# Nanobody substitutions against a DUF669 domain-containing protein

The target was a bacterial DUF669 domain-containing protein.

Target sequence: MNVRAVFPSPWISCDDLGNRKFELVIKAVTVEQVHDRQTNQKVNKMVVSFAEAKKRFIVNKTQAFALAALCGSDETEQWIGKRIALRAGKAHNGKPTIVVEAAAVQAPAVHLDNGESAQ

Starting nanobody, numbered sequentially like the target: QVQLQESGGGLVQPGGSLRLSCAASGSDFPFDVMGWYRQDPGKGRELVALITIDGDPIYAGSVKGRFTISRDNAKNTVYLEMSSLKPEDTAVYYCNAVNELSGIDFEQFWGQGTQVTVSS

The predicted pose of the binder on its target:
């Protein structure tokens, strides 16, 4: 029994993504108070939820601007319904980070296919 | 084995209406998300509408106010009521169903598509 599988975080992590790319439809964009472990303070964070996944995405500044560019608007209301991709990557400092990318334009695939087409 | 079967496509004049249906077989439980995508000739496939198991809809901006998505969880069926149809709505419409798994994993299923043509 994996202890992390019993007590899952509500937040998407690079471990969730692994070596895969997940294509997801934005369901909601909210601002939520979350505890910042580094500063031990409650801070407001932009949070994106998706139609296909229970876990939600805490968005940093780089990711927010990438979403605005991919969705074609700085207004988060215009992001609802857009399909984007997430993958694990590295930040400038070498630490793991979630990379936001354009979704592929492909035919459907089956089982654990996060929007990529299989022919 | 999950199978999705679309119906209700066809030829309609501009301003007309159509109702798409998609029935799922091979699953004893309602899907977490069901919905519709379309593939426009010369473009990629795009979202039209999705609806969660709780009945919360999501629409593409181009169809908001003209299309209505609904679902019947007992029948494992999703519907798309299309009104005020325009030539740019011409596409193959694909049914989509999603089950959320652990982590951020999910599995999804697609129908084979139904043609909608809006032409004089």
């Amino acid at each position: 029994m994996n202890v992390r599988a019993v007590f899952p975080s509500p937040w998407i992590s690079c471990d969730d993504l692994g070596n895969r790319k997940f294509e997801l439809v934005i369901k909601a964009v909210t601002v939520e108070q979350v505890h910042d472990r580094q500063t031990n303070q409650k801070v407001n964070k932009m949070v994106v939820s998706f139609a296909e996944a229970k876990k939600r995405f805490i968005v940093n500044k780089t990711q927010a601007f990438a979403l605005a560019a991919l969705c074609g608007s700085d207004e988060t209301e215009q992001w609802i319904g857009k399909r984007i991709a997430l993958r694990a990557g590295k930040a400038h400092n070498g630490k793991p980070t979630i990379v936001v990318e354009a979704a592929a334009v492909q035919a459907p695939a089956v089982h654990l296919d996060n929007g990529e087409s299989a022919q | 084995q999950v199978q999705l079967q679309e119906s209700g496509g066809g030829l309609v004049q501009p301003g007309g209406s159509l109702r798409l249906s998609c029935a799922a077989s091979g699953s004893d439980f309602p899907f977490d998300v069901m919905g519709w995508y379309r593939q426009d000739p010369g473009k990629g496939r795009e979202l039209v509408a999705l609806i969660t198991i709780d009945g919360d809809p999501i629409y593409a901006g181009s169809v908001k106010g003209r299309f209505t998505i609904s679902r019947d969880n007992a029948k494992n069926t999703v519907y798309l009521e299309m009104s005020s149809l325009k030539p740019e709505d011409t596409a193959v419409y694909y049914c989509n169903a999603v089950n959320e798994l652990s982590g951020i994993d999910f599995e999804q299923f697609w129908g084979q598509g139904t043609q909608v043509t809006v032409s004089s």

All structures and binding changes described here came from computer prediction, not laboratory measurement.

## Round 1: I104L

The first substitution put leucine at binder position 104 in CDR3, where isoleucine had rested against target I12, D16, L17, F22 and K55. The sequence containing I104L was predicted to bind more loosely, so the starting design remained the current lead.

Leucine reached only target I12, D16 and F22, and binder E100 lost touch with target A53. Leucine matches isoleucine in size but branches farther from the backbone, so shape probably mattered in this largely hydrophobic patch.

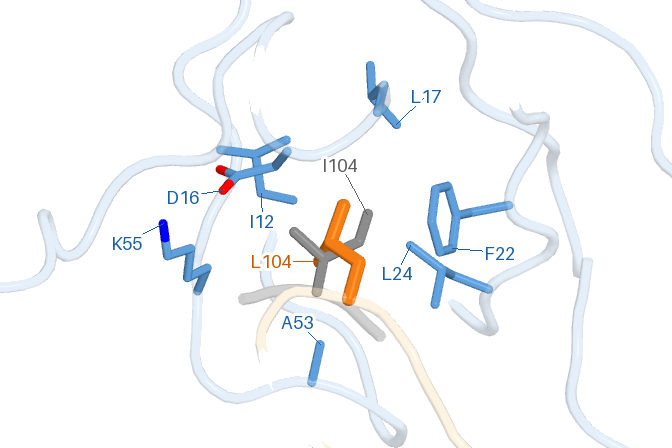
I104L beside target I12, D16, L17, F22 and K55, with the old side chain gray, the new one orange and target residues blue. Here and below, any dashes link polar atoms that lie close in one sampled model; the text goes by what most predictions agree on, which may be fewer bonds.

## Round 2: G103Y and F106T

In CDR3, G103 had only grazed target D16 and K55, while F106 had leaned on target L24, E52 and N114. The double variant was a weaker predicted binder and was dropped.

It had no reliable docked position, so its contacts could not be read. Replacing a flexible glycine might have strained the loop, and removing an aromatic ring might have cost packing, but their effects were inseparable.

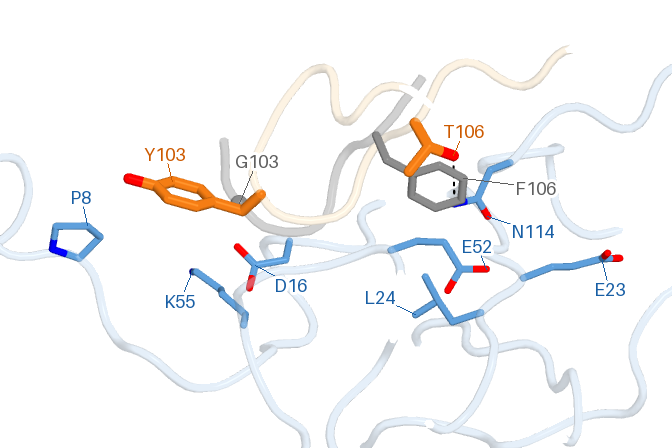
G103Y and F106T with target D16, L24, E52, K55 and N114.

## Round 3: L50Y

Binder L50, in CDR2, had touched only target V25. The prediction for L50Y was likely tighter binding, and it became the current lead.

The pose shifted. Tyrosine kept the contact with target V25, added A51 and E52, and hydrogen-bonded to E52, while binder framework residue L47 also reached target V25. A ring tipped with a hydroxyl plausibly suited a surface where nonpolar side chains lay near a carboxylate.

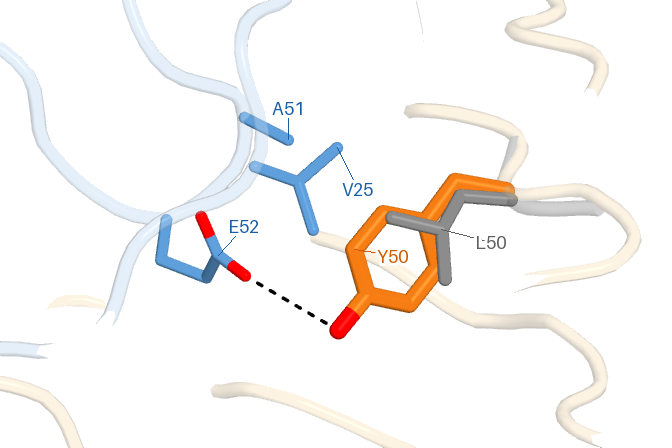
L50Y with target V25, A51 and E52.

## Round 4: I104Y

Tyrosine next replaced binder I104, which now sat against target I12, D16, L17 and F22. With this substitution, the current lead was expected to remain by far the better binder, and it was kept.

The variant could not be placed on the target with confidence. Tyrosine's ring may have been too bulky for the space that isoleucine occupied.

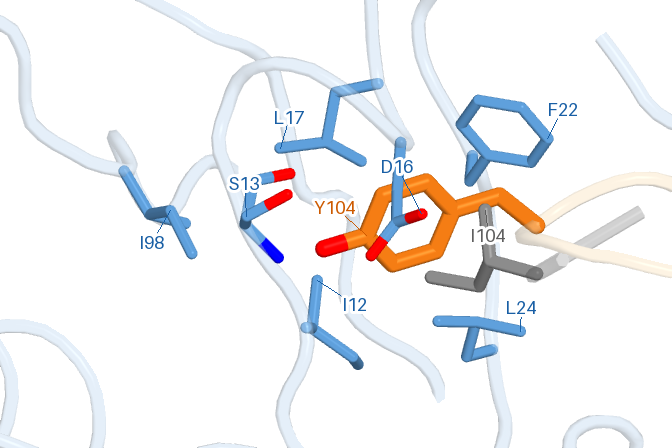
I104Y laid onto the earlier design's pose, with target I12, D16, L17 and F22.

## Round 5: I104M

Methionine was tried in place of the same isoleucine, against target I12, D16, L17 and F22. The sequence containing I104M bound much more loosely in the model and was discarded.

Methionine exchanged target L17 for A53, and binder I58 gained target A51. Those contacts did not explain so large a decline. A long, flexible side chain may have fitted less snugly than a compact, branched one.

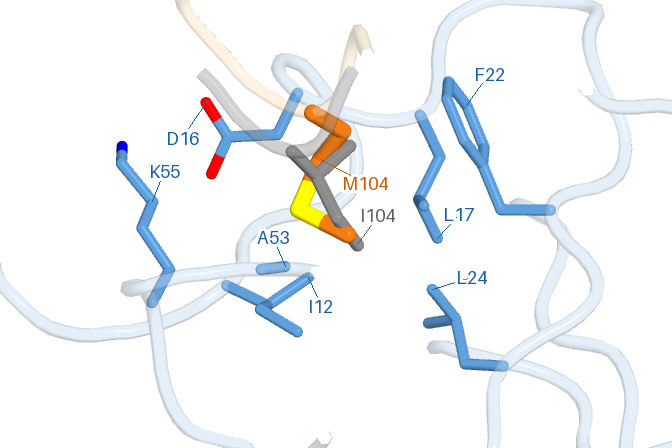
I104M with target I12, D16, L17, F22 and A53.

## Round 6: F106W

Binder F106 had contacted target L24, E52 and A118, with a hydrogen bond between its backbone and that of A118. F106W was predicted to be about as effective a binder, and the current lead stayed.

Tryptophan kept target E52 and hydrogen-bonded to the backbone of E23, but left L24 and A118. Elsewhere, binder Y50 lost its hydrogen bond to target E52, binder Q39 left target A107, and binder I104 left target D16. The large ring and its new bond may have offset these losses.

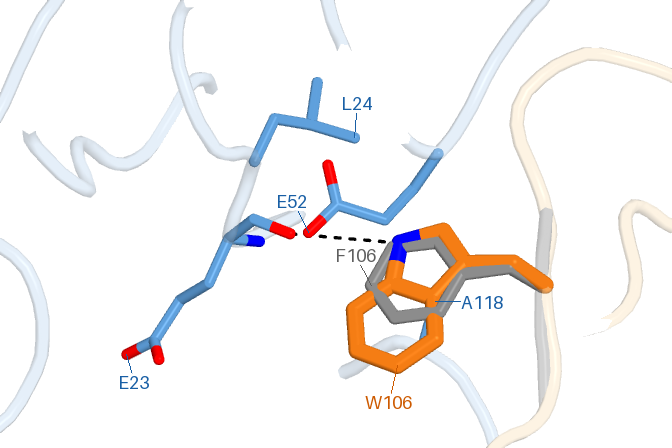
F106W with target E23, L24, E52 and A118.

## Round 7: I104Q and Q108A

Binder I104 had nestled against target I12, D16, L17 and F22, while Q108, also in CDR3, had made backbone hydrogen bonds with target G115 and E116. The pair's computed binding was far looser, and neither substitution was retained.

No trustworthy pose emerged. A polar amide at the hydrophobic patch was a plausible cause, especially as alanine can still form backbone bonds, but neither change was tested alone.

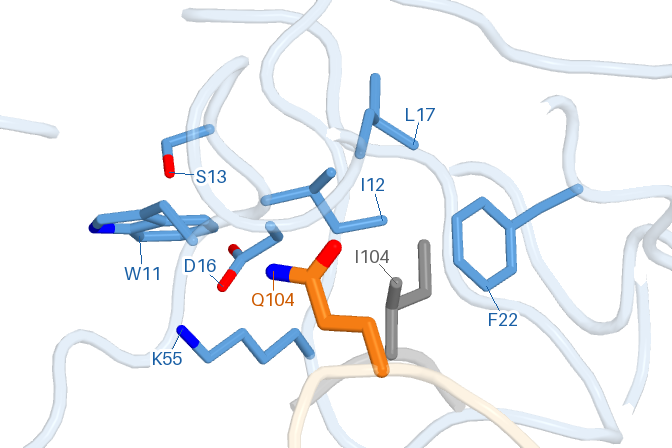
I104Q laid onto the earlier design's pose, with target I12, D16, L17 and F22.

## Round 8: Y50L and F109W

This round reverted binder Y50, which had touched target V25, A51 and E52 and hydrogen-bonded to E52. It also enlarged CDR3 residue F109, which had lain against target G115. The current lead was predicted to bind far better than this variant and was kept.

Leucine held only target A51 and tryptophan found no lasting contact, although binder Y37 gained target V25. Round 3 suggested that losing tyrosine contributed, but tryptophan's share remained unknown.

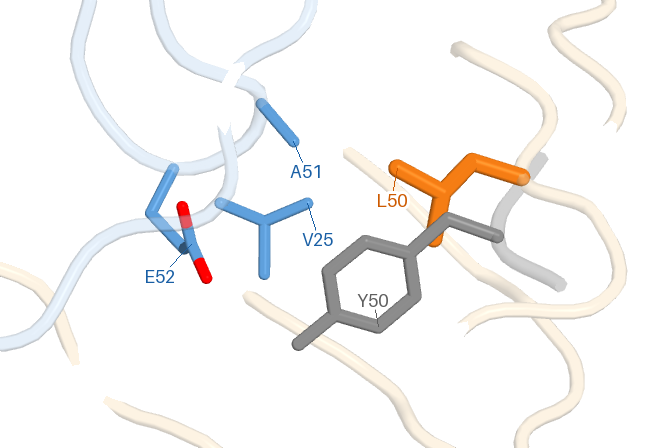
Y50L with target V25, A51 and E52.

## Round 9: I104V and E107R

Valine shortened binder I104, the neighbor of target I12, D16, L17 and F22. Arginine reversed the charge of CDR3 residue E107, which had just brushed target E116 and S117. The sequence containing both was predicted to bind more tightly and became the current lead.

Valine touched target I12, D16, F22 and A53, and binder G103 gained backbone hydrogen bonds with target K54 and K55. R107 had no persistent contact. Valine, which branches at the beta carbon as isoleucine does, may have let the loop settle closer, while removing an acid near target E116 may have eased repulsion. Neither substitution could be credited alone.

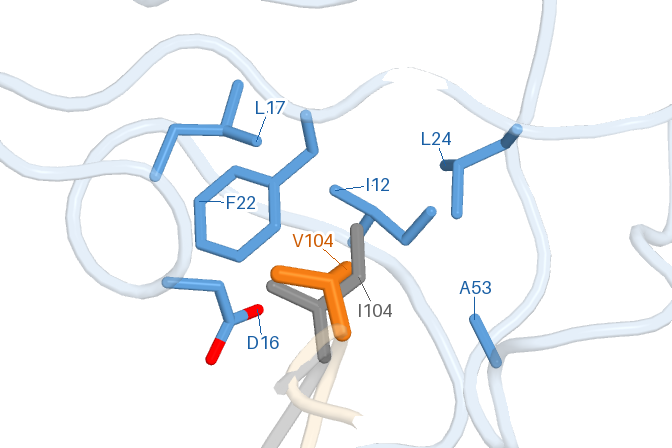
I104V with target I12, D16, L17, F22 and A53.

## Round 10: E100R

Binder E100, in CDR3, had lain against target E52 and K54. E100R was a stronger binder in the prediction and took over as the current lead.

Arginine kept both contacts, added target A53 and hydrogen-bonded to the backbone of target A51. It also came near the positive charge of target K27. Its reach, its new bond and the removal of an acid beside target E52 probably outweighed that repulsion.

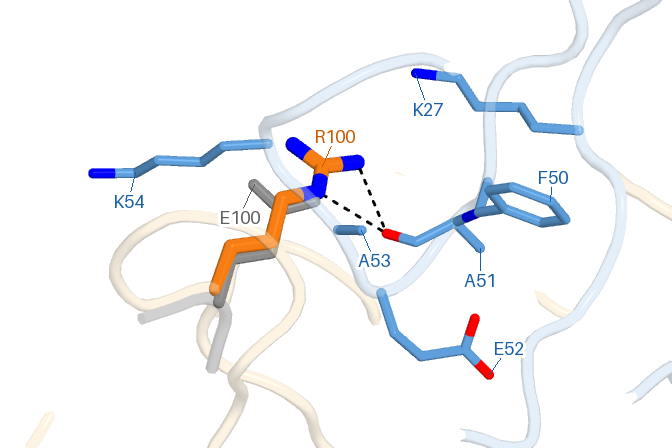
E100R with target K27, A51, E52, A53 and K54.

## Round 11: F106T

Threonine alone now replaced binder F106, which had touched target L24, E52 and A118 and shared a backbone bond with A118. The modelled result was looser binding, so phenylalanine stayed.

Threonine retained only target E52. Tryptophan had also left target L24 and A118 without a predicted penalty, but small threonine offered neither a broad ring nor a replacement bond, which may explain the difference.

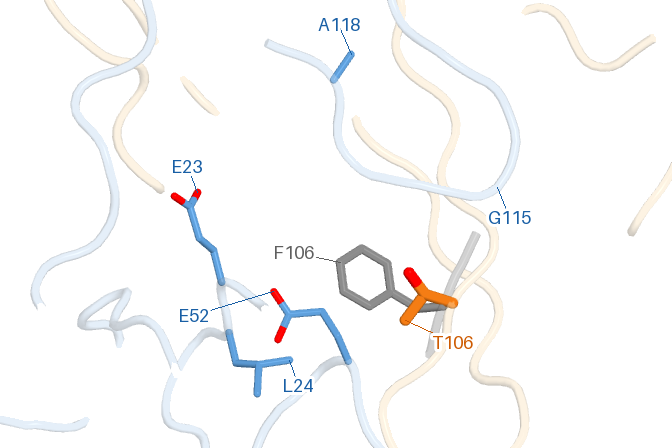
F106T with target L24, E52 and A118.

## Round 12: D105K and F106I

In CDR3, D105 had formed a salt bridge with target R20, while F106 had engaged target L24, E52 and A118. Against this pair, the current lead was expected to be much the better binder, and it stood.

Lysine merely skimmed target F22, and isoleucine kept only target E52. Binder L101 gained a backbone hydrogen bond to target K54, but binder V33 and V104 lost target A51 and A53, respectively. Losing the salt bridge and the ring could both have contributed.

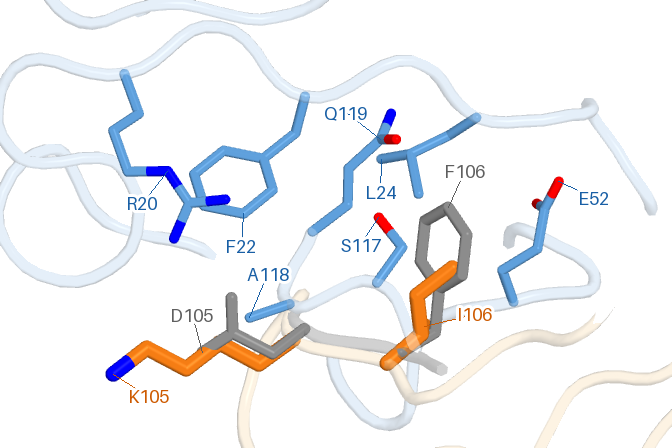
D105K and F106I with target R20, F22, L24, E52 and A118.

## Round 13: D105R

Arginine replaced binder D105, the salt-bridge partner of target R20. The sequence containing D105R bound with roughly unchanged predicted tightness, and the current lead was retained.

Arginine sat near the like charge of target R20, but contacted F22 and formed a salt bridge with E116. Binder R45 and L101 gained target L112 and E116, respectively, and binder F106 gained a backbone bond with target S117. These additions apparently compensated, suggesting that the original salt bridge was replaceable.

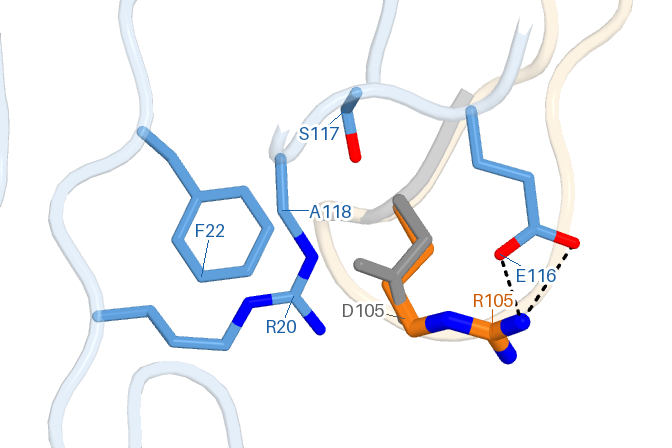
D105R with target R20, F22, E116 and S117.

## Round 14: I58T and V104A

Binder I58, in CDR2, had rested on target K27, and binder V104 on target I12, D16, F22 and A53. With both side chains made smaller, the variant was a far weaker predicted binder and was set aside.

Threonine scarcely reached target I80, and alanine kept only target I12 and F22. Binder Y50 moved from target V25 to K27 and lost its bond to E52. Binder Y37 gained target V25, while binder V33 left target A51. Reduced hydrophobic packing at either position could have unsettled the interface.

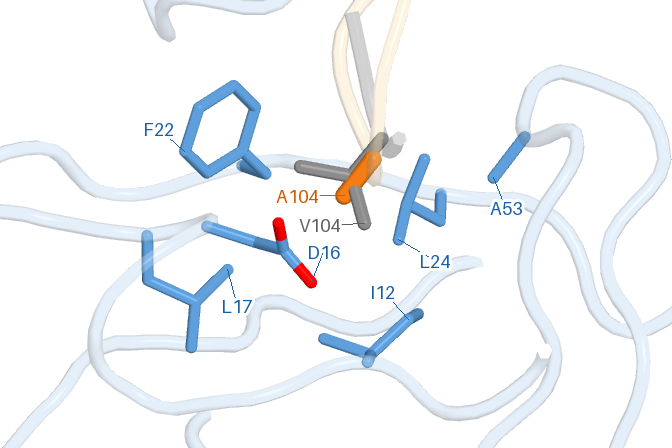
V104A with target I12, D16, F22 and A53.

## Round 15: I58M and L101E

Binder I58 had contacted target K27, while L101, in CDR3, had only lightly met target K54 and S117. Computed binding for the pair was much looser, leaving the current lead in place.

Methionine settled on target I80 instead, and glutamate made no salt bridge with target K54. As in round 14, binder Y37 gained target V25, binder V33 left target A51, and binder Y50 lost its hydrogen bond. Binder V104 also left target A53. The shared pattern hinted that I58 helped position CDR2, though it was never changed alone.

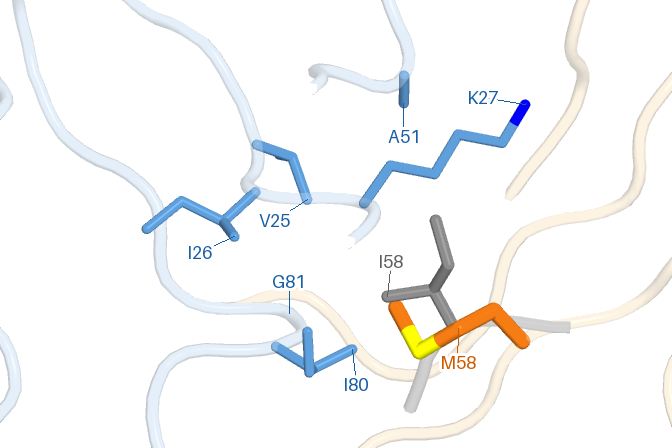
I58M with target V25, K27, A51 and I80.

## Round 16: Y50M

Binder Y50 had covered target V25 and A51 and hydrogen-bonded to E52. Set against Y50M, the current lead remained the better predicted binder, so tyrosine was kept.

Methionine preserved both nonpolar contacts but lacked the bond. Binder V33 and L47 also lost target A51 and V25, respectively. As with leucine, a hydrophobic side chain alone seemed unable to replace the ring and hydroxyl together.

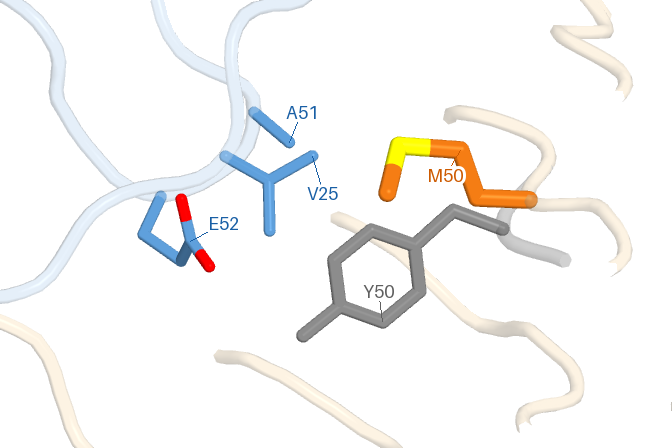
Y50M with target V25, A51 and E52.

## Round 17: R100P and F106H

Binder R100 had spanned target E52, A53 and K54, near K27, and bonded to the backbone of A51. Binder F106 had touched target L24, E52 and A118. The sequence containing both substitutions was predicted to bind more loosely and was not adopted.

Proline kept only target E52 and K54. Histidine retained target E52 and A118, including the backbone bond, but lost L24. Binder L101 gained a backbone bond to target K54, while binder V104 left target D16. Either arginine's lost reach or the smaller, more polar ring could have been responsible.

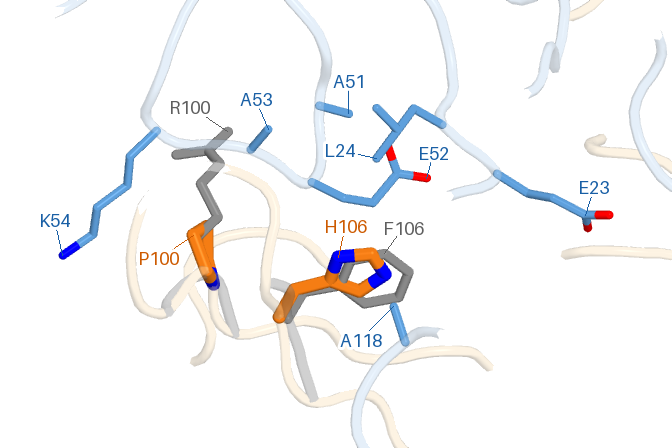
R100P and F106H with target L24, A51, E52, A53, K54 and A118.

## The resulting design

The best design carried L50Y, E100R, I104V and E107R. It was predicted to bind far better than the starting nanobody, with a confidently modelled interface. In this model, binder R107 touched target G115 and hydrogen-bonded to its backbone.

Final sequence: QVQLQESGGGLVQPGGSLRLSCAASGSDFPFDVMGWYRQDPGKGRELVAYITIDGDPIYAGSVKGRFTISRDNAKNTVYLEMSSLKPEDTAVYYCNAVNRLSGVDFRQFWGQGTQVTVSS

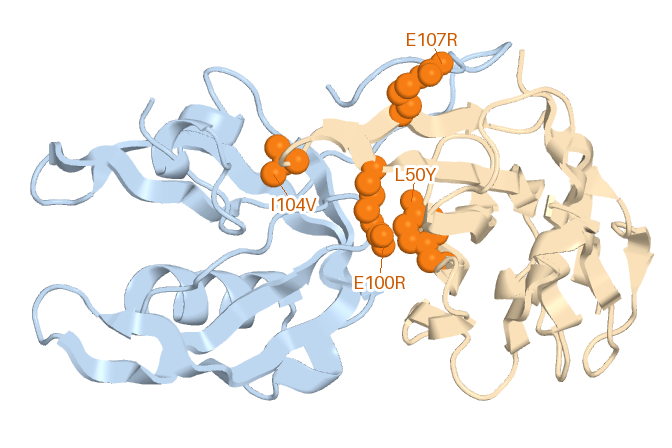
The whole final complex, with the target pale blue, the binder pale orange and side chains that differ from the start as orange spheres.

## What this target wants from a binder

The predictions favored an interface carried by CDR2 and CDR3. Binder position 50 did best with tyrosine, covering target V25 and A51 and bonding to E52. Position 100 favored arginine over glutamate along target A51 to K54.

Binder position 104 was particularly selective. Its patch around target I12 and F22 favored a compact, beta-branched hydrophobic residue: isoleucine, or valine as tested alongside R107. Position 106, beside target L24 and E52, favored a large aromatic ring, either phenylalanine or tryptophan. Position 105 accepted aspartate or arginine, each with a different salt-bridge partner. Evidence for keeping binder I58 and G103 was less direct, coming from paired substitutions and modelled contacts.

The predictions argued against leucine, methionine or tyrosine at binder position 104, leucine or methionine at 50, and threonine at 106. Glutamine or alanine at 104, and isoleucine or histidine at 106, were also disfavored, though only in combination with other substitutions.